Biochemist: The target is a putative 3-oxoacyl-(acyl-carrier-protein) reductase from Actinomycetes.

Target sequence: MTTTALVTGAGGGIGRAVVRSFLEAGTSVALVDADDRFLSHTPDLAAEFPHLTVRAYTADITQTSRVGTLAEQVAADFGRLDALALVAGTVQTAAGIADLTPTEWRRVIDVNLTGAYEMTHALVPLLKQDGGGAITAVSSWWGRSGHAYFAAYCAAKAGLIVFTQALAQELAPLIRANTVCPGNIDTAMHRAALESEAAERGVSFEEIKQSEWAKIPLEKAGAPQDIANAILFLSSPAAAYITGASLDVNGGVVFH

Starting minibinder sequence: SEEERLVEIFKKLKKQGQLLEAIYMIGQHDDDEPDVSNPQVLALMKARMSPEAFEKWLKRAKK

Co-folded model of the target and the binder:
């Protein structure tokens, strides 16, 4: 029986790497993202993996009624769920606490934490149906400590870690639940910052990149694929004795 | 203004050696191309770059 994974935030950089990694491992994938523009590549993926089921669903994971119908659609379309990868998240707009509006606070908490509750609440019955499965949520190195001007983001990511620990205890032995805490991921934003530094210092991009990357113990920034590899491992039978864990994936810059 | 407030925050973070860390966090969620319609992305890049470099970056990013 072909296994099935659902990936939230499937259209983002990490999400796309996770989706492809599941497909390459022979797992059918339900792609979930709030914005259907980020799911437009789904037909090409389905064509690349013709023996798997590859389907996209536009859903705001903070909306209880939509998450309920999404869970029904996934059950009908795939018949089983073996892995849930909670990759969806959003950045907070920077604000000192006096300027952090209640609307922004609630938005950041809802997407980064409440959405994980909504998805697990709706999908745990399906995860249990065929003997159990695995949940992996994407927190952040900023879930390990507070950072000025980002109080809501840090609170949400820290909350996700302990929420997952609670799930690990109560869903055992059928379902394992873990988090990954990314840091130092090489993205277009990071590269733009390095390009600006190189221009200001009158040196090559490669020289600045190597100088900044040398500060990381593994001497390179990670890629979205490095996070996807961790999620695939935690979702696999090789991780059968791992539940309630929080895995730092940051090249060695921070330990908890 | 919102942009001025954000630029002040990111200049403080730069002064404290924390700006690159914020860039990594933001990039985790807004990653493939910097969104030039996003005031936070604009303010972050403005705080990191000279005015000349920012204008060049902005012109390329709008293409």

Structural biologist: All the structures and binding changes here are computed predictions, not experimental observations.

Biochemist: Is A22H+Q40N worth making in the binder?

Structural biologist: Probably not; binding is predicted to fall. In helix 2, H22 meets target W142 and F150, where alanine only grazes W142. In helix 3, N40 keeps glutamine's hydrogen bonds to the backbone of target Q92 and A94. However, binder I26 and Q28 lose target V91 and I14, respectively, so helix 2 may sit less snugly. The starting sequence remains the best design so far.

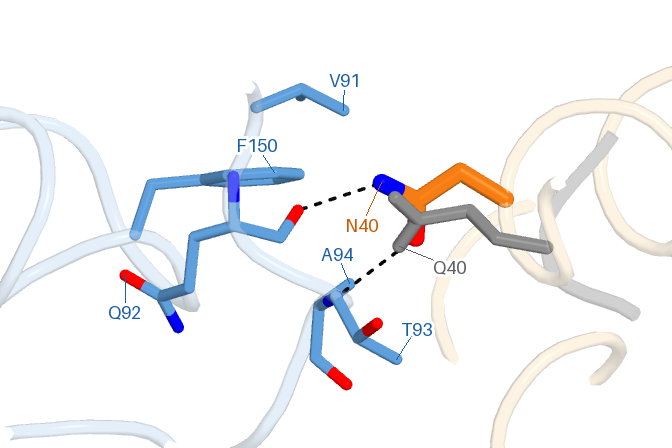
Q40N near target Q92, T93 and A94, with the old side chain gray, the new one orange and target residues blue. In every panel, a dashed line is a polar contact in that particular model; the text goes by what most predictions agree on, which may be fewer bonds.

Biochemist: True or false: with L20F+M49L, the binder no longer binds as well as the best design so far.

Structural biologist: False; predicted binding is about equal. F20 in helix 2 rests against target H190, L194 and E212, where leucine makes little contact, and loop residue L49 touches target S196 as methionine does. Binder Y24 loses its hydrogen bond to target H190, possibly offsetting the ring's contribution. Neither replacement is kept.

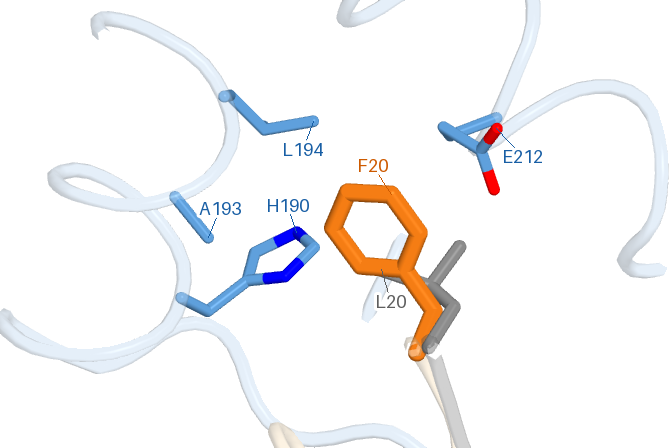
L20F beside target H190, A193, L194 and E212.

Biochemist: Suppose someone swaps in L6V+A53F. Is that an upgrade?

Structural biologist: Yes, a predicted upgrade. V6 in helix 1 largely gives up leucine's contact with target T93 and A94. In helix 4, where alanine has no lasting contact, F53 lies against target E195, S196 and A199. Covering that helix surface plausibly helps, though the replacements come together, and binder E21 also gains a hydrogen bond to target W142. This becomes the best design so far.

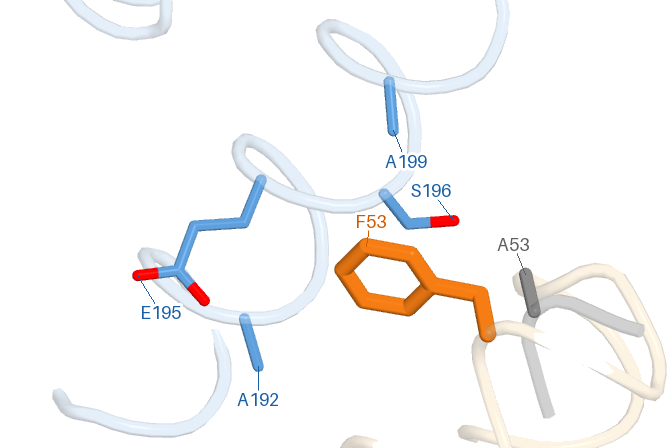
A53F beside target E195, S196 and A199.

Biochemist: How does E2Q+F10M+L44Y+M49R alter the interaction?

Structural biologist: It is greatly diminished in the prediction, with no reliable placement of the binder. Beforehand, binder E2 skims target T93, F10 touches target A94 and F150, L44 meets target M189, and M49 meets target A192 and S196. Disturbing several hydrophobic contacts at once may be too much, but I can't single one out.

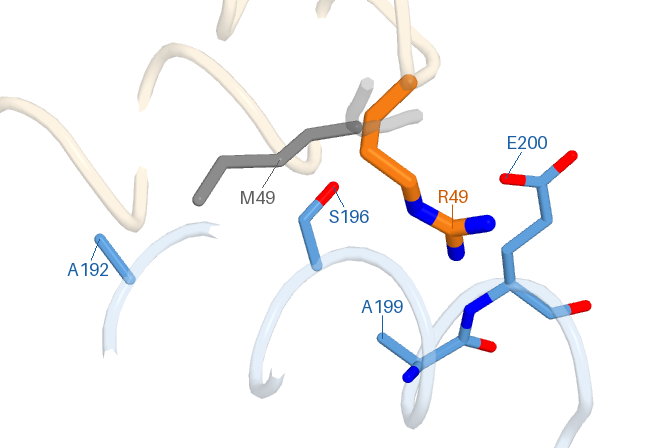
M49R with target A192, S196, A199 and E200.

Biochemist: What about Q28E+M49L? Worth it?

Structural biologist: Probably not; weaker binding is expected. Q28 in helix 2 sits loosely in a target pocket, while E28 presses against target P182 and I185. Putting a charge beside those nonpolar residues could be costly. L49 keeps target S196 but loses A192. The design is set aside.

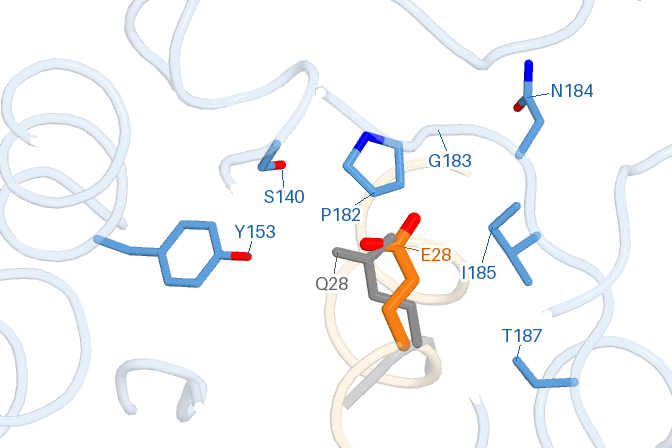
Q28E among target Y153, P182, I185 and T187.

Biochemist: True or false: G27M+D32G binds less well than the best design so far.

Structural biologist: True, far less well by prediction, and no trustworthy complex emerges. G27 in helix 2 lies close to target T187 and M189, perhaps leaving no room for methionine. Glycine at loop position 32 cannot make aspartate's salt bridge to target R16. Either could contribute.

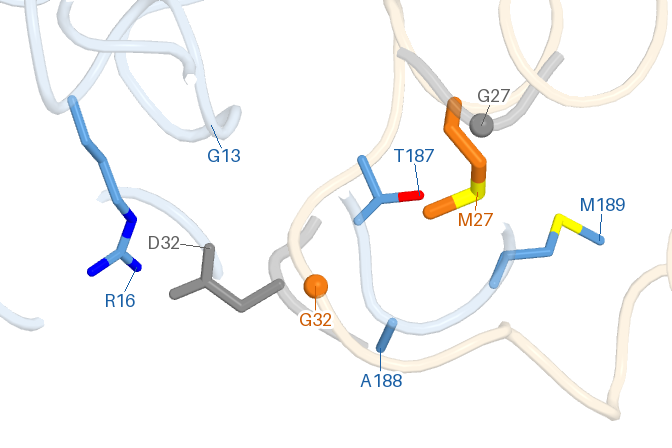
G27M+D32G near target R16, T187 and M189.

Biochemist: Would E21D+L44M be an upgrade?

Structural biologist: No, the model calls it a wash. E21 in helix 2 lies against target W141 and W142, hydrogen bonding to the latter, while the shorter aspartate hardly reaches them. M44 in helix 3 preserves leucine's contact with target M189. The hydrogen bond appears dispensable, but neither replacement is adopted.

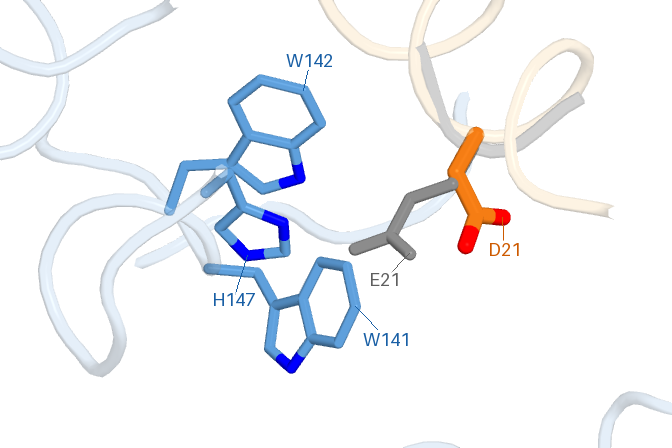
E21D beside target W141, W142 and H147.

Biochemist: What does L13V+L44I do to the interaction?

Structural biologist: It leaves predicted binding about the same. V13 in helix 1 still reaches target Y149, as leucine does, while I44 mostly withdraws from target M189. Both positions seem to tolerate modest hydrophobic changes. The best design so far stands.

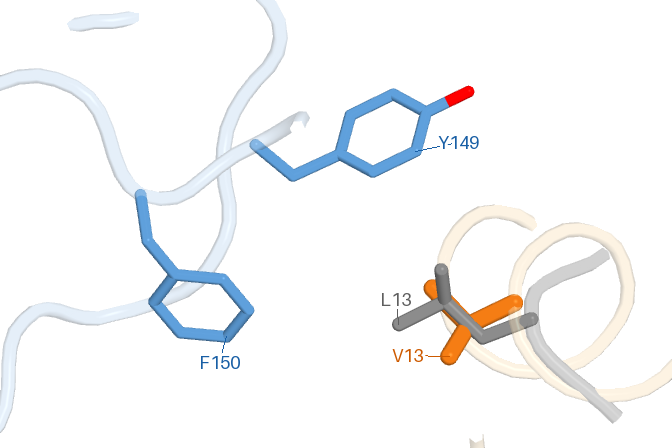
L13V beside target Y149 and F150.

Biochemist: Is I9V+R48Q worth trying?

Structural biologist: Probably, yes; a gain in binding is predicted. V9 in helix 1 keeps target A94 and Y149 but loses A95. In helix 3, Q48 gives up arginine's salt bridges to target E197 and E200, retains its hydrogen bond to the target's A193 backbone, and hydrogen bonds with S196 and E197. Binder K14 now pairs with target E200. A compact polar side chain may suit this helix surface, though its effect isn't isolated. Both replacements carry forward.

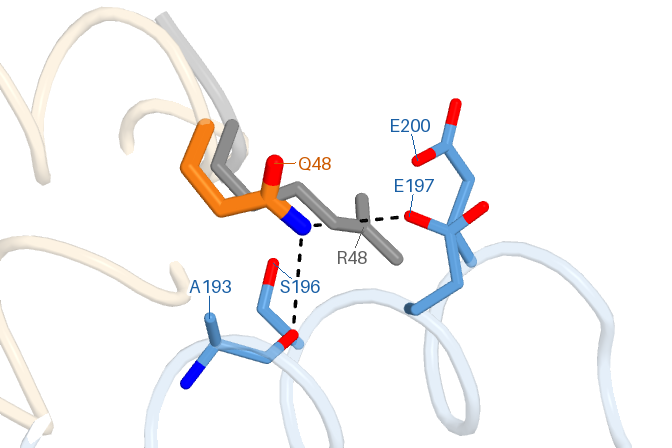
R48Q beside target A193, S196, E197 and E200.

Biochemist: True or false: Y24H+Q40W weakens binding relative to the best design so far.

Structural biologist: True, and the predicted drop is large. H24 in helix 2 hydrogen bonds to target H190 but loses tyrosine's contact with target I185. W40 still touches target T93 but lacks glutamine's hydrogen bonds to the target's Q92 and A94 backbone. A less filled pocket and unpartnered backbone groups could both matter.

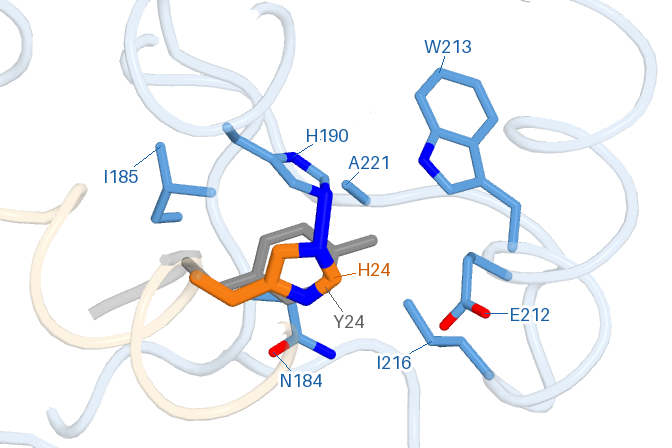
Y24H among target N184, I185 and H190.

Biochemist: Suppose we use E2P+A22L+Y24N+M25Q. An upgrade?

Structural biologist: No, a steep predicted downgrade. P2 loses glutamate's faint contact with target T93, while L22 gains contact with target W142 and F150. N24, like histidine, bonds to target H190 but misses I185. Q25 in helix 2 hydrogen bonds to target N184 but abandons methionine's contacts with target V91, F150 and Y153. I infer that polar bonds compensate poorly for hydrophobic bulk here.

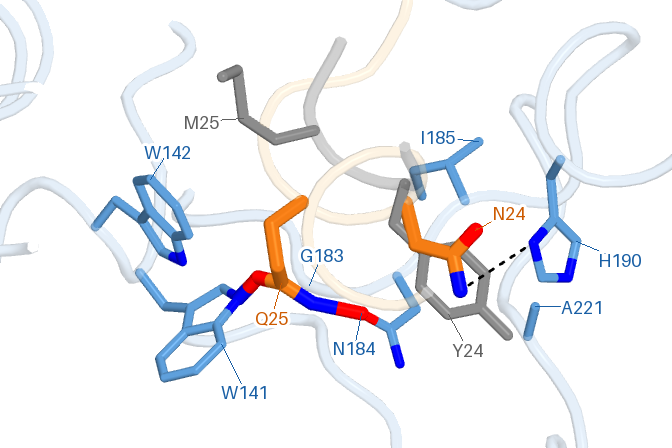
M25Q+Y24N near target W141, W142, N184, I185 and H190.

Biochemist: How does R5K+Q48Y change the interaction?

Structural biologist: It is predicted to weaken. K5 in helix 1 forms a salt bridge with target D99 but loses arginine's hydrogen bond to the target's A94 backbone. Y48 still bonds to target E197, but not to A193 or S196. Both replacements sacrifice bonds involving backbone, which may be the cost.

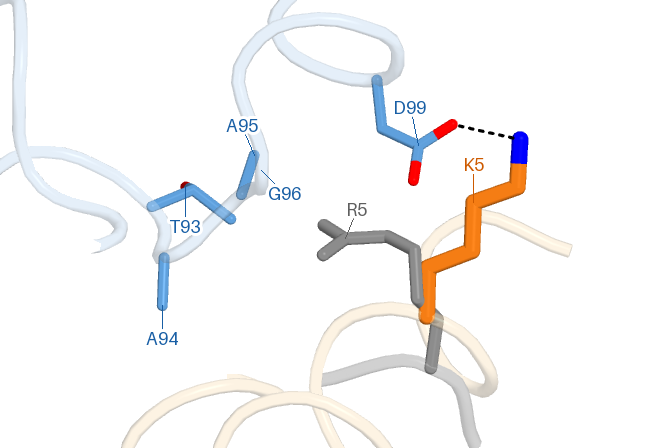
R5K beside target A94, A95 and D99.

Biochemist: And I26L+Q28N, is that worth it?

Structural biologist: Probably not; computed binding falls. L26 in helix 2 keeps target V91 and M189 but loses isoleucine's contact with F150, and binder M25 loses target V91. N28 stays against target I185 and adds a hydrogen bond to the target's G183 backbone. The looser hydrophobic fit may outweigh that bond.

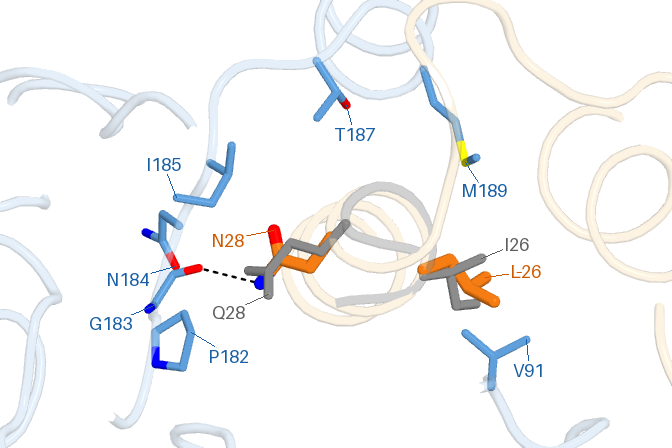
Q28N+I26L near target V91, G183, I185 and M189.

Biochemist: True or false: Q28K+D31V binds less well than the best design so far.

Structural biologist: True, according to the model. K28 touches target I185 as glutamine does, but brings a charge into the pocket. Loop residue V31 trades aspartate's salt bridge with target R16 for contacts with target G13, T187 and P224 and a backbone hydrogen bond to A188. Binder H29 and M45 lose close contact with target Y153 and M189, respectively, suggesting a poorer fit elsewhere.

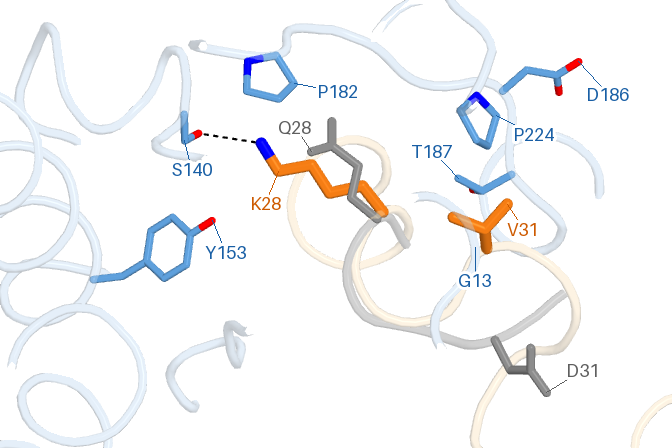
Q28K+D31V near target G13, Y153, T187 and P224.

Biochemist: Would swapping in Q28V+Q40Y+L44F+Q48S be an upgrade?

Structural biologist: No, a major predicted downgrade, with no dependable binding arrangement. It removes the Q40 and Q48 side chains that bond to target backbone, alters Q28 beside target I185, and enlarges L44 near target M189. Losing those polar anchors is a plausible cause, but the effects can't be separated.

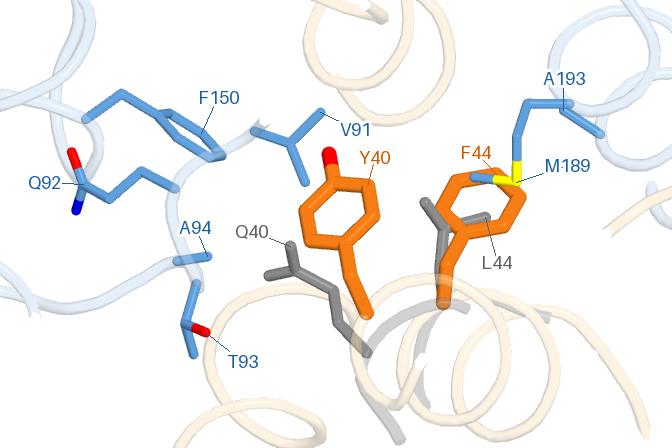
Q40Y+L44F near target Q92, T93, A94 and M189.

Biochemist: What is the effect of Q48Y+F53A on the interaction?

Structural biologist: It is sharply diminished in the model. Y48 touches target A193 without any of glutamine's hydrogen bonds. A53 only brushes target S196, where phenylalanine covers E195, S196 and A199. The fall exceeds that with R5K+Q48Y, which supports a role for the ring at binder position 53.

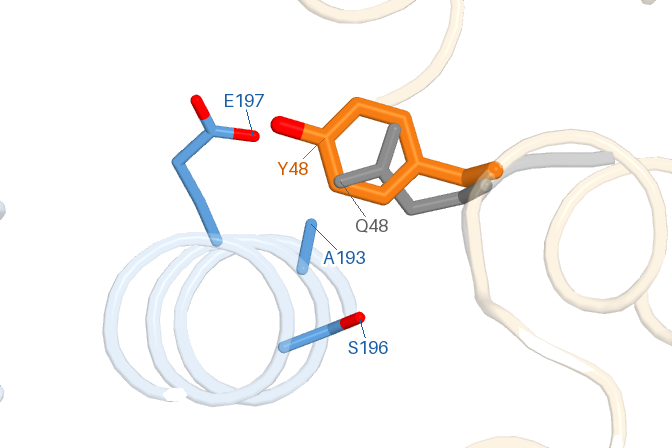
Q48Y beside target A193, S196 and E197.

Biochemist: Is Q28K+R60D worthwhile?

Structural biologist: Probably not; binding is predicted to decline. K28 keeps target I185 and adds a hydrogen bond to target S140. D60 in helix 4 loses arginine's salt bridge to target E195 and has no steady partner. Either the charge in the pocket or the broken pair could be responsible.

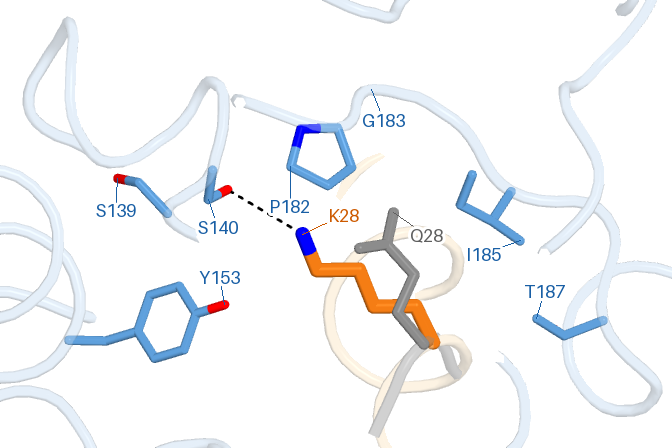
Q28K among target S140, Y153, P182 and I185.

Biochemist: True or false: L20F+A22V+D31G+D32L binds less well than the best design so far.

Structural biologist: False; it is predicted to bind better. F20 adds target H190 and A193 to leucine's contacts with L194 and E212. V22 fits against target W142 and F150, which alanine scarcely reaches. Both loop aspartates give up salt bridges to target R16, but L32 leans against that arginine, and binder D30 gains a backbone hydrogen bond with target G13, perhaps through the flexibility of G31. Binder Q28 now bonds to the target's S139 backbone. L20F brings no gain when paired with M49L, and the other larger residues at 22 appear in losing designs, so I credit only the combination. All of it is kept.

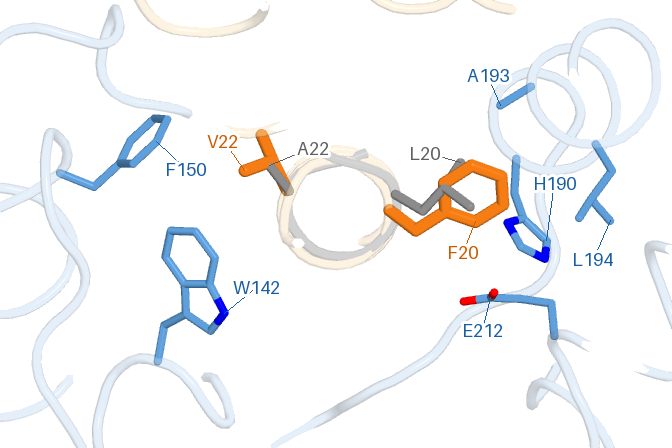
L20F+A22V beside target W142, F150, H190, A193, L194 and E212.

Biochemist: Which design is best overall?

Structural biologist: That last one, carrying L6V+I9V+L20F+A22V+D31G+D32L+R48Q+A53F. Its modelled interface is confident, and its predicted binding is far better than the starting design's.

Final sequence: SEEERVVEVFKKLKKQGQLFEVIYMIGQHDGLEPDVSNPQVLALMKAQMSPEFFEKWLKRAKK

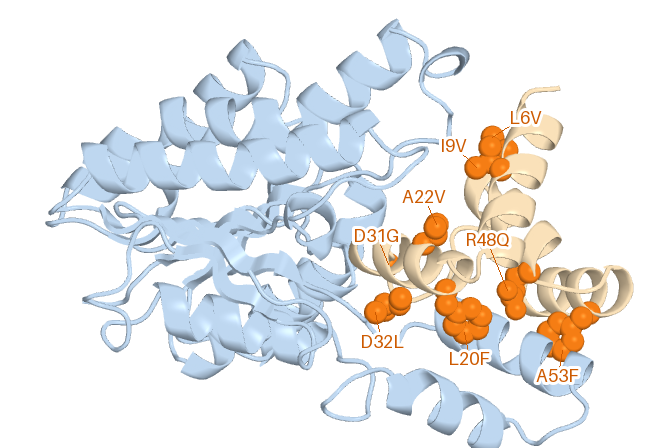
The final complex, with the target pale blue, the binder pale orange and side chains that differ from the start as orange spheres.

Biochemist: What does this target want from a binder?

Structural biologist: The predictions favor a largely hydrophobic helix 2 at the center. Binder F20 and Y24 provide rings around target H190, while V22, M25 and I26 cover the patch formed by target V91, W142 and F150. Binder H29 hydrogen bonds to target Y153, and position 28 fares best as neutral glutamine.

Around that core, they favor side chains that reach target backbone: binder R5 and Q40 at the target's Q92 to A94 loop, and binder Q48 at target A193. Binder F53 adds an aromatic contact near target S196, with R60 pairing with target E195. Valine suffices at binder positions 6 and 9, and the salt bridges to target R16 appear negotiable.

Since every design combines replacements, the cautions are inferences. The predictions argue against smaller polar residues at binder positions 24 and 25, charge at 28, bulk at 27, aromatics at 40 or 48, and removing the ring at 53.